The target is the flagellar protein FliT from Photobacterium, or possibly one domain of it. The site is mostly helical, with hydrophobic patches bordered by charged side chains and short loops.

Target sequence: MKELTILEKQIEALLALDEYPDDFPEQLEQLVAARHERVKMILADREKLSRETFEDVQQRTRDLKALLEQNKARIRQKLLTAKQGKKSVSVYKMYQK

The starting design is a 63-residue minibinder with two helices joined by a loop: MSKLEKLFKDFAKEVREFVRKLLEKGDPNSEEDEFKPQELLGYIRDIYRAVRTIAEDLRKLRS

The two are predicted to dock like this:
Amino acid sequence: MKELTILEKQIEALLALDEYPDDFPEQLEQLVAARHERVKMILADREKLSRETFEDVQQRTRDLKALLEQNKARIRQKLLTAKQGKKSVSVYKMYQK
Amino acid sequence: MSKLEKLFKDFAKEVREFVRKLLEKGDPNSEEDEFKPQELLGYIRDIYRAVRTIAEDLRKLRS
């Protein structure tokens, strides 16, 4: 479960960045895929076969869904602002120089 | 189909297998509905769709 928490925190930290790196889509996809593989390992582990394990995985996955949905709208707005800002920033740079 | 889509489609089998093994191992009076596996599968589907949307939007910014 600690490895799952590390991946979930990494996803949270990536989404919280002020500026998204150029490879943000690949990083997000990689982290979510890594989390998915870790969940599969947990569900295949006989020593973790318990109701508590299932309910914990379910709640963590619900929380991740909610986090992504919240950031989906915010990221869409950043896209729209970035398109307008690219024009404005480019003009600003030329004008100020 | 993206790598992430394939991973999520395969996952439904893993979730159902886990619940089946749990019912076999645990209290024989337990029922599958008590675990609500469809809720977990729905969250996973929603995660895939959200990640796809986020990734598609941000790839447009690079062009």
């Amino acid at each position: 479960m600690k490895e799952l928490t590390i991946l979930e925190k990494q996803i949270e930290a990536l989404l919280a960045l002020d500026e998204y790196p150029d490879d943000f889509p690949e990083q997000l996809e990689q982290l979510v895929a890594a989390r998915h593989e870790r969940v599969k390992m947990i569900l295949a582990d006989r020593e973790k076969l318990s109701r508590e394990t299932f309910e914990d995985v379910q709640q963590r996955t619900r929380d991740l869904k909610a986090l992504l949905e919240q950031n989906k709208a915010r990221i869409r707005q950043k896209l729209l602002t970035a398109k307008q800002g690219k024009k404005s920033v480019s003009v600003y740079k030329m004008y100020q120089k | 189909m993206s790598k992430l889509e394939k991973l999520f489609k395969d996952f439904a089998k893993e979730v159902r297998e886990f619940v089946r093994k749990l019912l076999e191992k645990g209290d024989p009076n337990s029922e599958e509905d008590e675990f609500k596996p469809q809720e977990l599968l729905g969250y996973i589907r929603d995660i895939y769709r959200a990640v796809r949307t986020i990734a598609e939007d941000l790839r447009k910014l690079r062009s």

All structures and binding changes here come from computer prediction rather than lab measurement. Every swap is in the binder, and each candidate is built on and compared with the working design, meaning the best so far.

## Candidate 1

The swaps are phenylalanine 11 to leucine and serine 63 to glutamine. Phe11, in the first helix, rests against target His36, Val39, Lys40 and Leu43, while terminal Ser63 has no lasting contact. For binding, the pair is predicted to be beneficial, and it becomes the working design.

Leu11 keeps those partners except Leu43, which binder Glu14 now reaches, and Gln63 stays free. A smaller hydrophobic residue may let the helix settle better, though neither swap is tested alone.

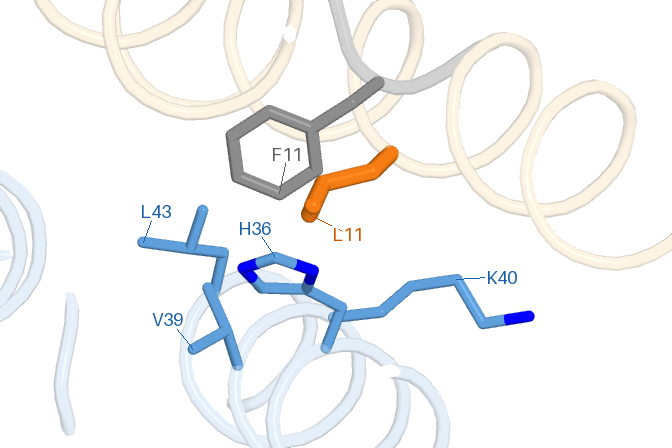
Phenylalanine 11 to leucine, with the old side chain gray, the new one orange, and target His36, Val39, Lys40 and Leu43 blue. Only one of the repeated predictions is pictured each time, with dashes for its possible hydrogen bonds; the text counts only contacts that most of the models share.

## Candidate 2

Next come methionine 1 to threonine and glutamate 14 to lysine. Met1 makes no regular contact, and Glu14, in the first helix, lies against target Lys40, Leu43 and Ala44. Predicted affinity holds about level, so the working design stays.

Thr1 remains free, and Lys14 touches only target Leu43. Binder Asp10 now meets target Lys40, which may offset the charge reversal.

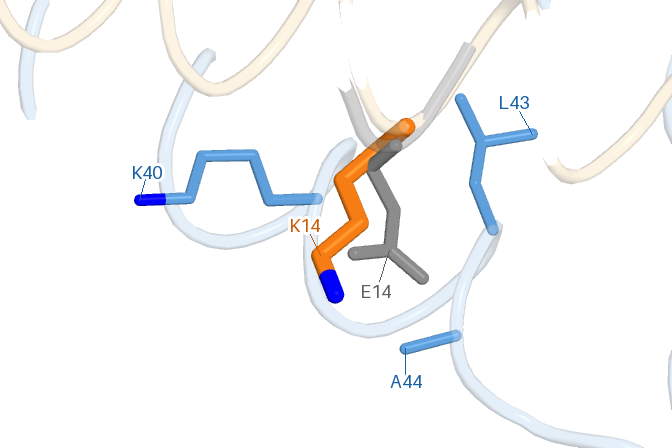
Glutamate 14 to lysine, beside target Lys40, Leu43 and Ala44.

## Candidate 3

Lysine 21 to glutamine changes a first-helix residue that leans on target Leu49. With it, the modelled binder holds the target about as firmly, and the swap is not kept.

Gln21 retains that contact and hydrogen bonds to target Arg46. A surface hydrogen bond competes with water, which may be why it adds so little.

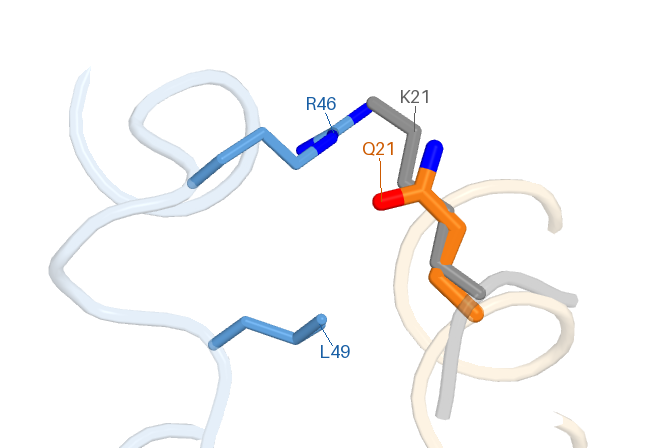
Lysine 21 to glutamine, with target Arg46 and Leu49.

## Candidate 4

This one combines leucine 7 to valine with aspartate 57 to isoleucine. Leu7, in the first helix, touches target Ala33, His36 and Glu37, while Asp57, in the second, forms a salt bridge with target Arg76. Put simply, the binder is expected to stick more tightly, and both swaps carry forward.

Val7 keeps target Ala33 and Glu37, and Ile57 exchanges the salt bridge for contact with target Leu79. Binder Arg59 and Arg62 also gain salt bridges to target Glu29 and Glu26, respectively. Better seating of the second helix is plausible, but Val7 could contribute too.

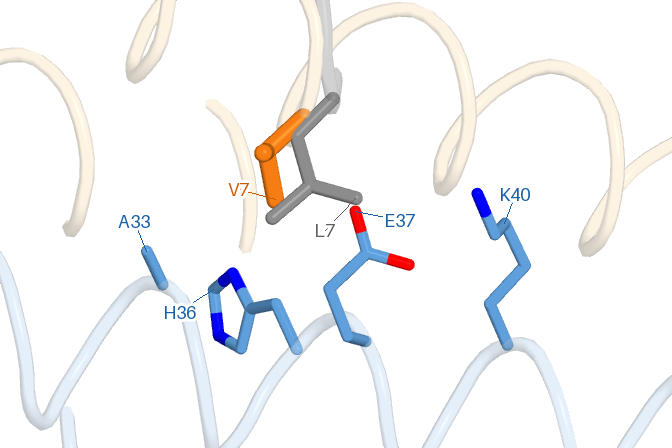
Leucine 7 to valine, near target Ala33, His36, Glu37 and Lys40.

## Candidate 5

The swaps are leucine 22 to phenylalanine and leucine 58 to threonine. Leu22, late in the first helix, meets target loop residues Leu49 and Ser50. Leu58, in the second, nestles among target Tyr20, Phe24, Pro25 and Ile75. The binder shows a loss in predicted affinity, so both are dropped.

Phe22 has no stable partner, and Thr58 keeps only target Tyr20 and Phe24. The ring may fit the loop poorly, or polar threonine may suit its greasy surroundings badly.

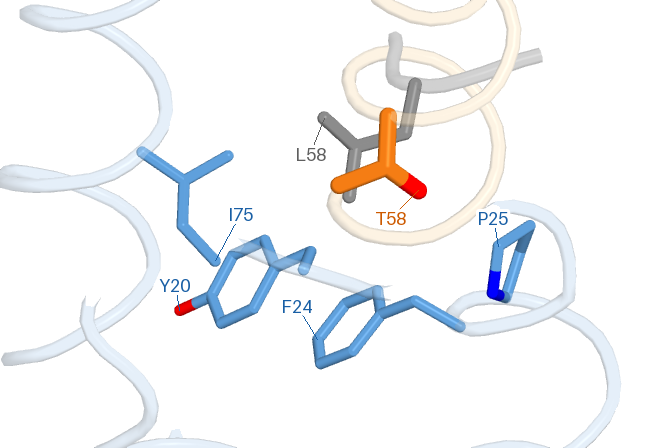
Leucine 58 to threonine, among target Tyr20, Phe24, Pro25 and Ile75.

## Candidate 6

Methionine 1 to serine alters the binder's N-terminus, which has no persistent target contact. As far as computed binding goes, the swap is beneficial, and it joins the working design.

Ser1 only grazes target Glu29, so the contacts do not explain the gain.

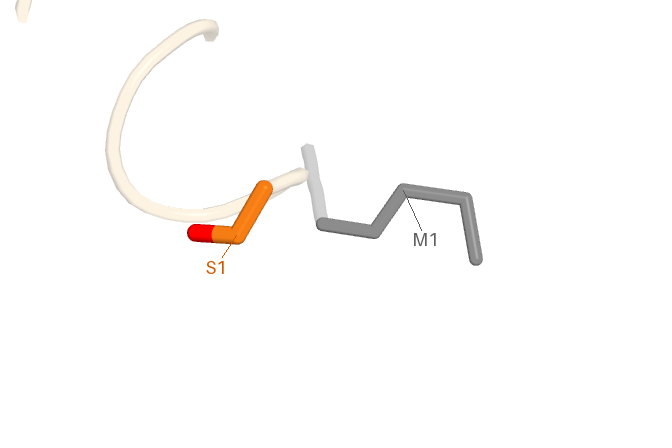
Methionine 1 to serine, with no target residue close enough to draw.

## Candidate 7

Here the swaps are lysine 21 to alanine and lysine 36 to methionine. Lys21 rests on target Leu49, and Lys36, in the binder's loop, brushes target Phe54. Modelled affinity is essentially retained, and the working design stands.

Ala21 still reaches target Leu49, and Met36 is as peripheral as the lysine was. Neither positive charge seems essential.

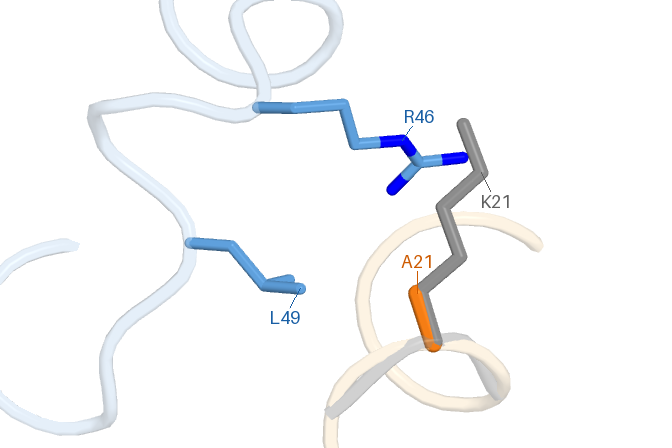
Lysine 21 to alanine, beside target Arg46 and Leu49.

## Candidate 8

Aspartate 27 to glutamate comes with alanine 55 to valine. Asp27 is a loop residue without a regular partner, and Ala55, in the second helix, sits against target Pro25. This binder is predicted to hold the target less firmly and is set aside.

Glu27 stays free, and Val55 adds target Glu29. Far away, binder Phe18 loses target Leu43, Lys48 and Thr53, so extra bulk may shift the binder in this combination.

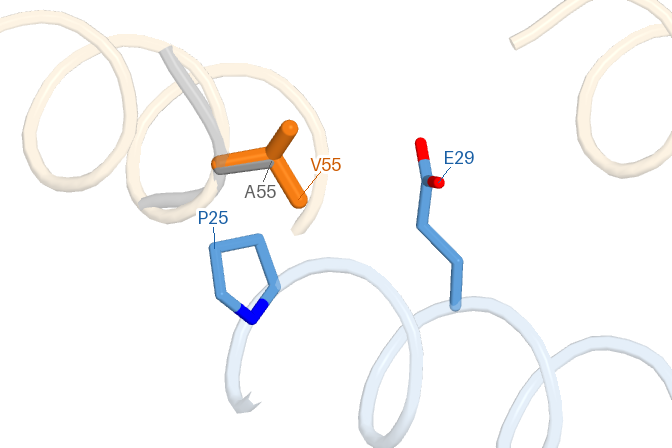
Alanine 55 to valine, with target Pro25 and Glu29.

## Candidate 9

Aspartate 27 to glutamate now accompanies leucine 58 to alanine. Asp27 is free of the target, while Leu58 contacts its Tyr20, Phe24, Pro25 and Ile75. In short, the modelled binder sticks about as before, and neither swap is adopted.

Glu27 again finds no partner. Ala58 touches target Pro25 and Leu79, and binder Ile54 picks up target Phe24. Neighbours apparently compensate for the missing leucine, which suggests that lost size at 58 alone does not explain candidate 5.

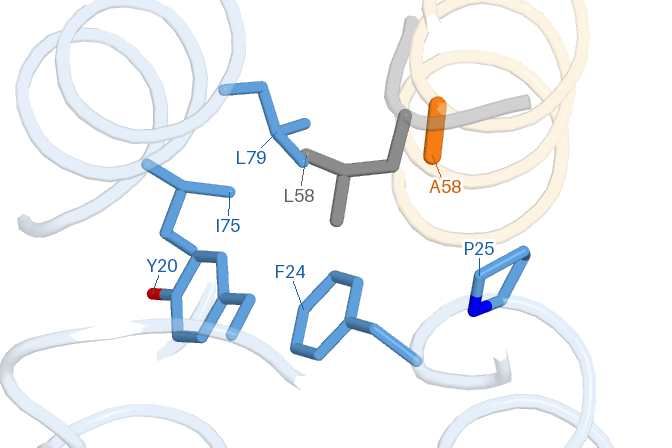
Leucine 58 to alanine, with target Tyr20, Phe24, Pro25, Ile75 and Leu79.

## Candidate 10

Both swaps lie in the binder's loop: aspartate 27 to glutamate and lysine 36 to methionine. Asp27 has no lasting contact, and Lys36 skims target Phe54. Computed affinity is roughly on a par with the working design, which stays.

The new residues are just as uninvolved, probably explaining their tolerance.

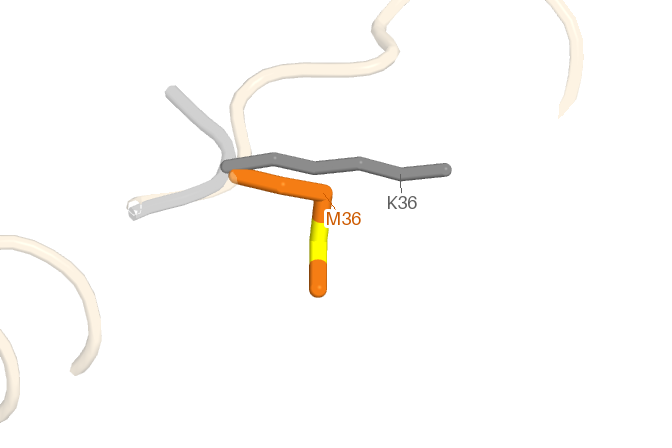
Lysine 36 to methionine, with no target residue near enough to show.

## Candidate 11

Lysine 36 to methionine now appears alone, replacing a side chain that grazes target Phe54. For predicted binding it is neutral, and it is not carried forward.

Met36 makes the same glancing contact, consistent with this position contributing little in candidates 7 and 10.

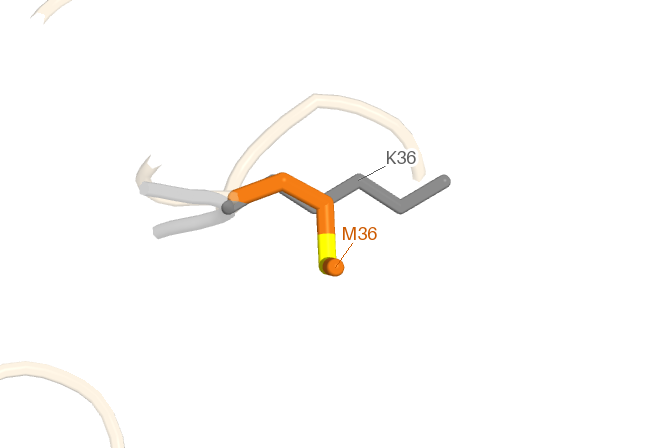
Lysine 36 to methionine, with no target residue within drawing distance.

## Candidate 12

Alanine 55 to valine is paired with leucine 58 to alanine. Both old residues touch target Pro25, and Leu58 also meets target Tyr20, Phe24 and Ile75. Expected affinity is about unchanged, as is the working design.

Val55 contacts target Pro25 and Glu29, and Ala58 contacts target Pro25 and Leu79. The two positions are about a helical turn apart, so shrinking one may make room for enlarging the other, a relief absent in candidate 8.

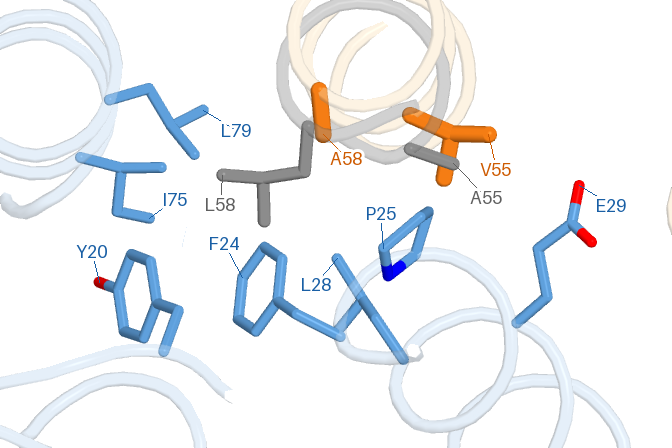
Leucine 58 to alanine and alanine 55 to valine, with target Tyr20, Phe24, Pro25, Leu28, Glu29, Ile75 and Leu79.

## Candidate 13

Proline 28 to alanine changes a loop residue with no consistent target contact. The binder is computed to hold on about as firmly, so the proline stays.

Ala28 just brushes target Arg51. Proline's rigidity seems unnecessary here.

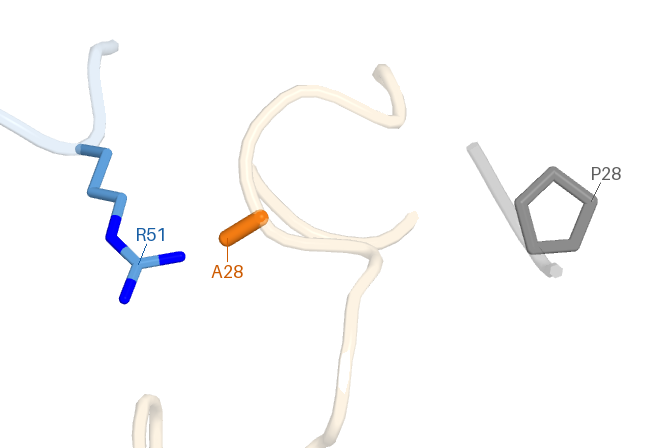
Proline 28 to alanine near target Arg51, with the old binder laid onto the new pose.

## Candidate 14

The swaps are phenylalanine 35 to tryptophan and aspartate 46 to alanine. Phe35, in the loop, lies against target Arg51 and Phe54, while Asp46, in the second helix, forms a salt bridge with target Lys65. Simply put, predicted binding is less tight, and the pair is discarded.

Trp35 keeps its partners and adds a backbone hydrogen bond to target Gln58. Ala46 still touches target Lys65 but cannot pair with its charge, and binder Asp10 loses its bridge to target Lys40. Lost charge pairing or the larger ring could be responsible.

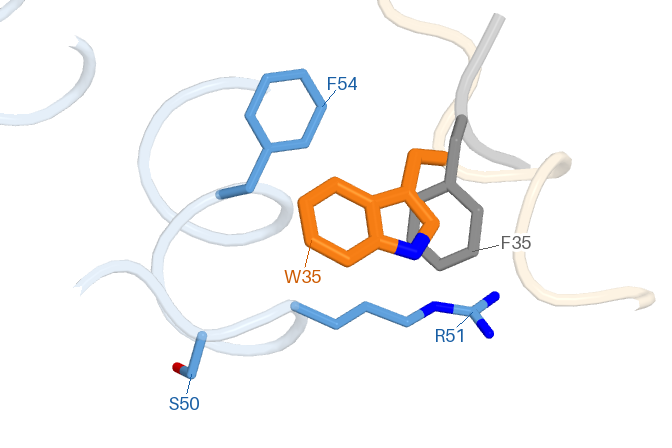
Phenylalanine 35 to tryptophan, beside target Ser50, Arg51 and Phe54.

## Candidate 15

Phenylalanine 18 to tyrosine comes with phenylalanine 35 to serine. Phe18, in the first helix, sits among target Leu43, Lys48, Leu49, Thr53 and Phe54, and Phe35 covers target Arg51 and Phe54. Modelled affinity falls relative to the working design, which is kept.

Tyr18 contacts target Arg46, Leu49 and Phe54, while Ser35 hardly reaches the target. Both swaps add polarity around a hydrophobic patch, so either could loosen the packing.

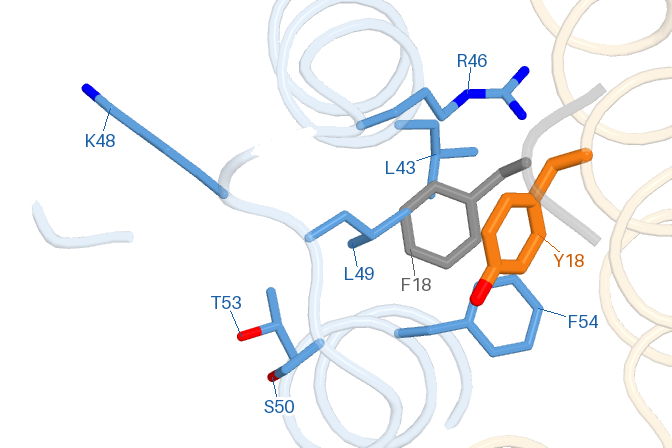
Phenylalanine 18 to tyrosine, among target Leu43, Arg46, Lys48, Leu49, Ser50, Thr53 and Phe54.

## Candidate 16

This candidate has lysine 36 to valine and isoleucine 47 to asparagine. Lys36 brushes target Phe54, and Ile47, in the second helix, fits against target His36, Thr61, Leu64, Lys65 and Leu68. For binding, the pair is predicted to be strongly detrimental and is dropped.

Val36 has no stable contact. Asn47 hydrogen bonds to the backbone of target Thr61 and Lys65 and still touches the leucines, but loses His36. A polar amide in this hydrophobic centre is the likelier cause, although valine at 36 is never tested alone.

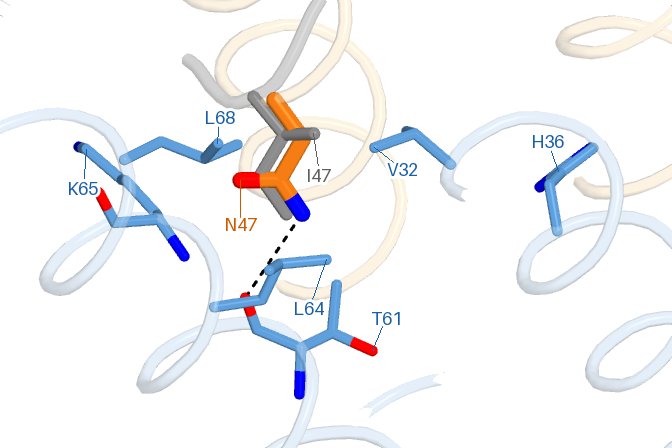
Isoleucine 47 to asparagine, with target Val32, His36, Thr61, Leu64, Lys65 and Leu68.

## Candidate 17

The swaps are leucine 11 to phenylalanine and leucine 22 to isoleucine. Leu11 touches target His36, Val39 and Lys40, and Leu22 touches target Leu49 and Ser50. The binder shows a large loss in predicted affinity, so neither is kept.

Phe11 keeps the same partners, but Ile22 loses its hold, and binder Leu4, Val7 and Phe8 shed contacts. The first helix may sit less well. That fits candidates 1 and 5, without separating the two swaps.

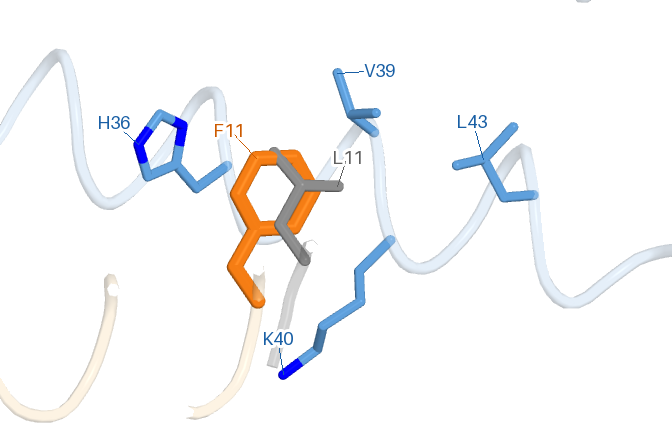
Leucine 11 to phenylalanine, near target His36, Val39, Lys40 and Leu43.

## The resulting design

The best overall is candidate 6, predicted to bind far better than the start, with a confidently modelled interface. Its new residues are Ser1, Val7, Leu11, Ile57 and Gln63.

Final sequence: SSKLEKVFKDLAKEVREFVRKLLEKGDPNSEEDEFKPQELLGYIRDIYRAVRTIAEILRKLRQ

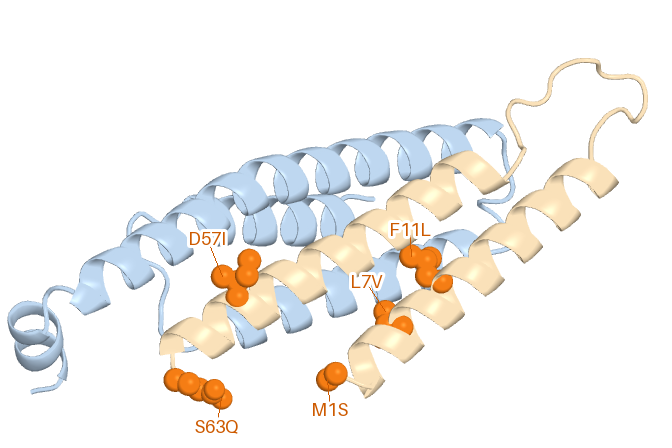
The whole final complex, with the target pale blue, the binder pale orange, and side chains that differ from the start as orange spheres.

The predictions favor a well-fitted hydrophobic face across both binder helices. Binder Ile47 meets target Leu64 and Leu68, binder Phe18 and Phe35 surround target Phe54, and binder Leu22 rests on target Leu49. Modest aliphatic residues at binder positions 7, 11 and 57 accompany predicted gains, though most of this evidence comes from paired swaps. Around that face, binder Asp10 and Asp46 pair with target lysines, and binder Arg59 and Arg62 with target glutamates. Serine is favored at binder position 1 for no evident reason.

On the binder, the predictions tolerate glutamine or alanine at 21, alanine at 28 or 58, and methionine at 36. They argue against polar replacements at 18, 35, 47 and 58, larger rings at 11 or 35, replacing Leu22 or Asp46, and enlarging Ala55 without making room nearby.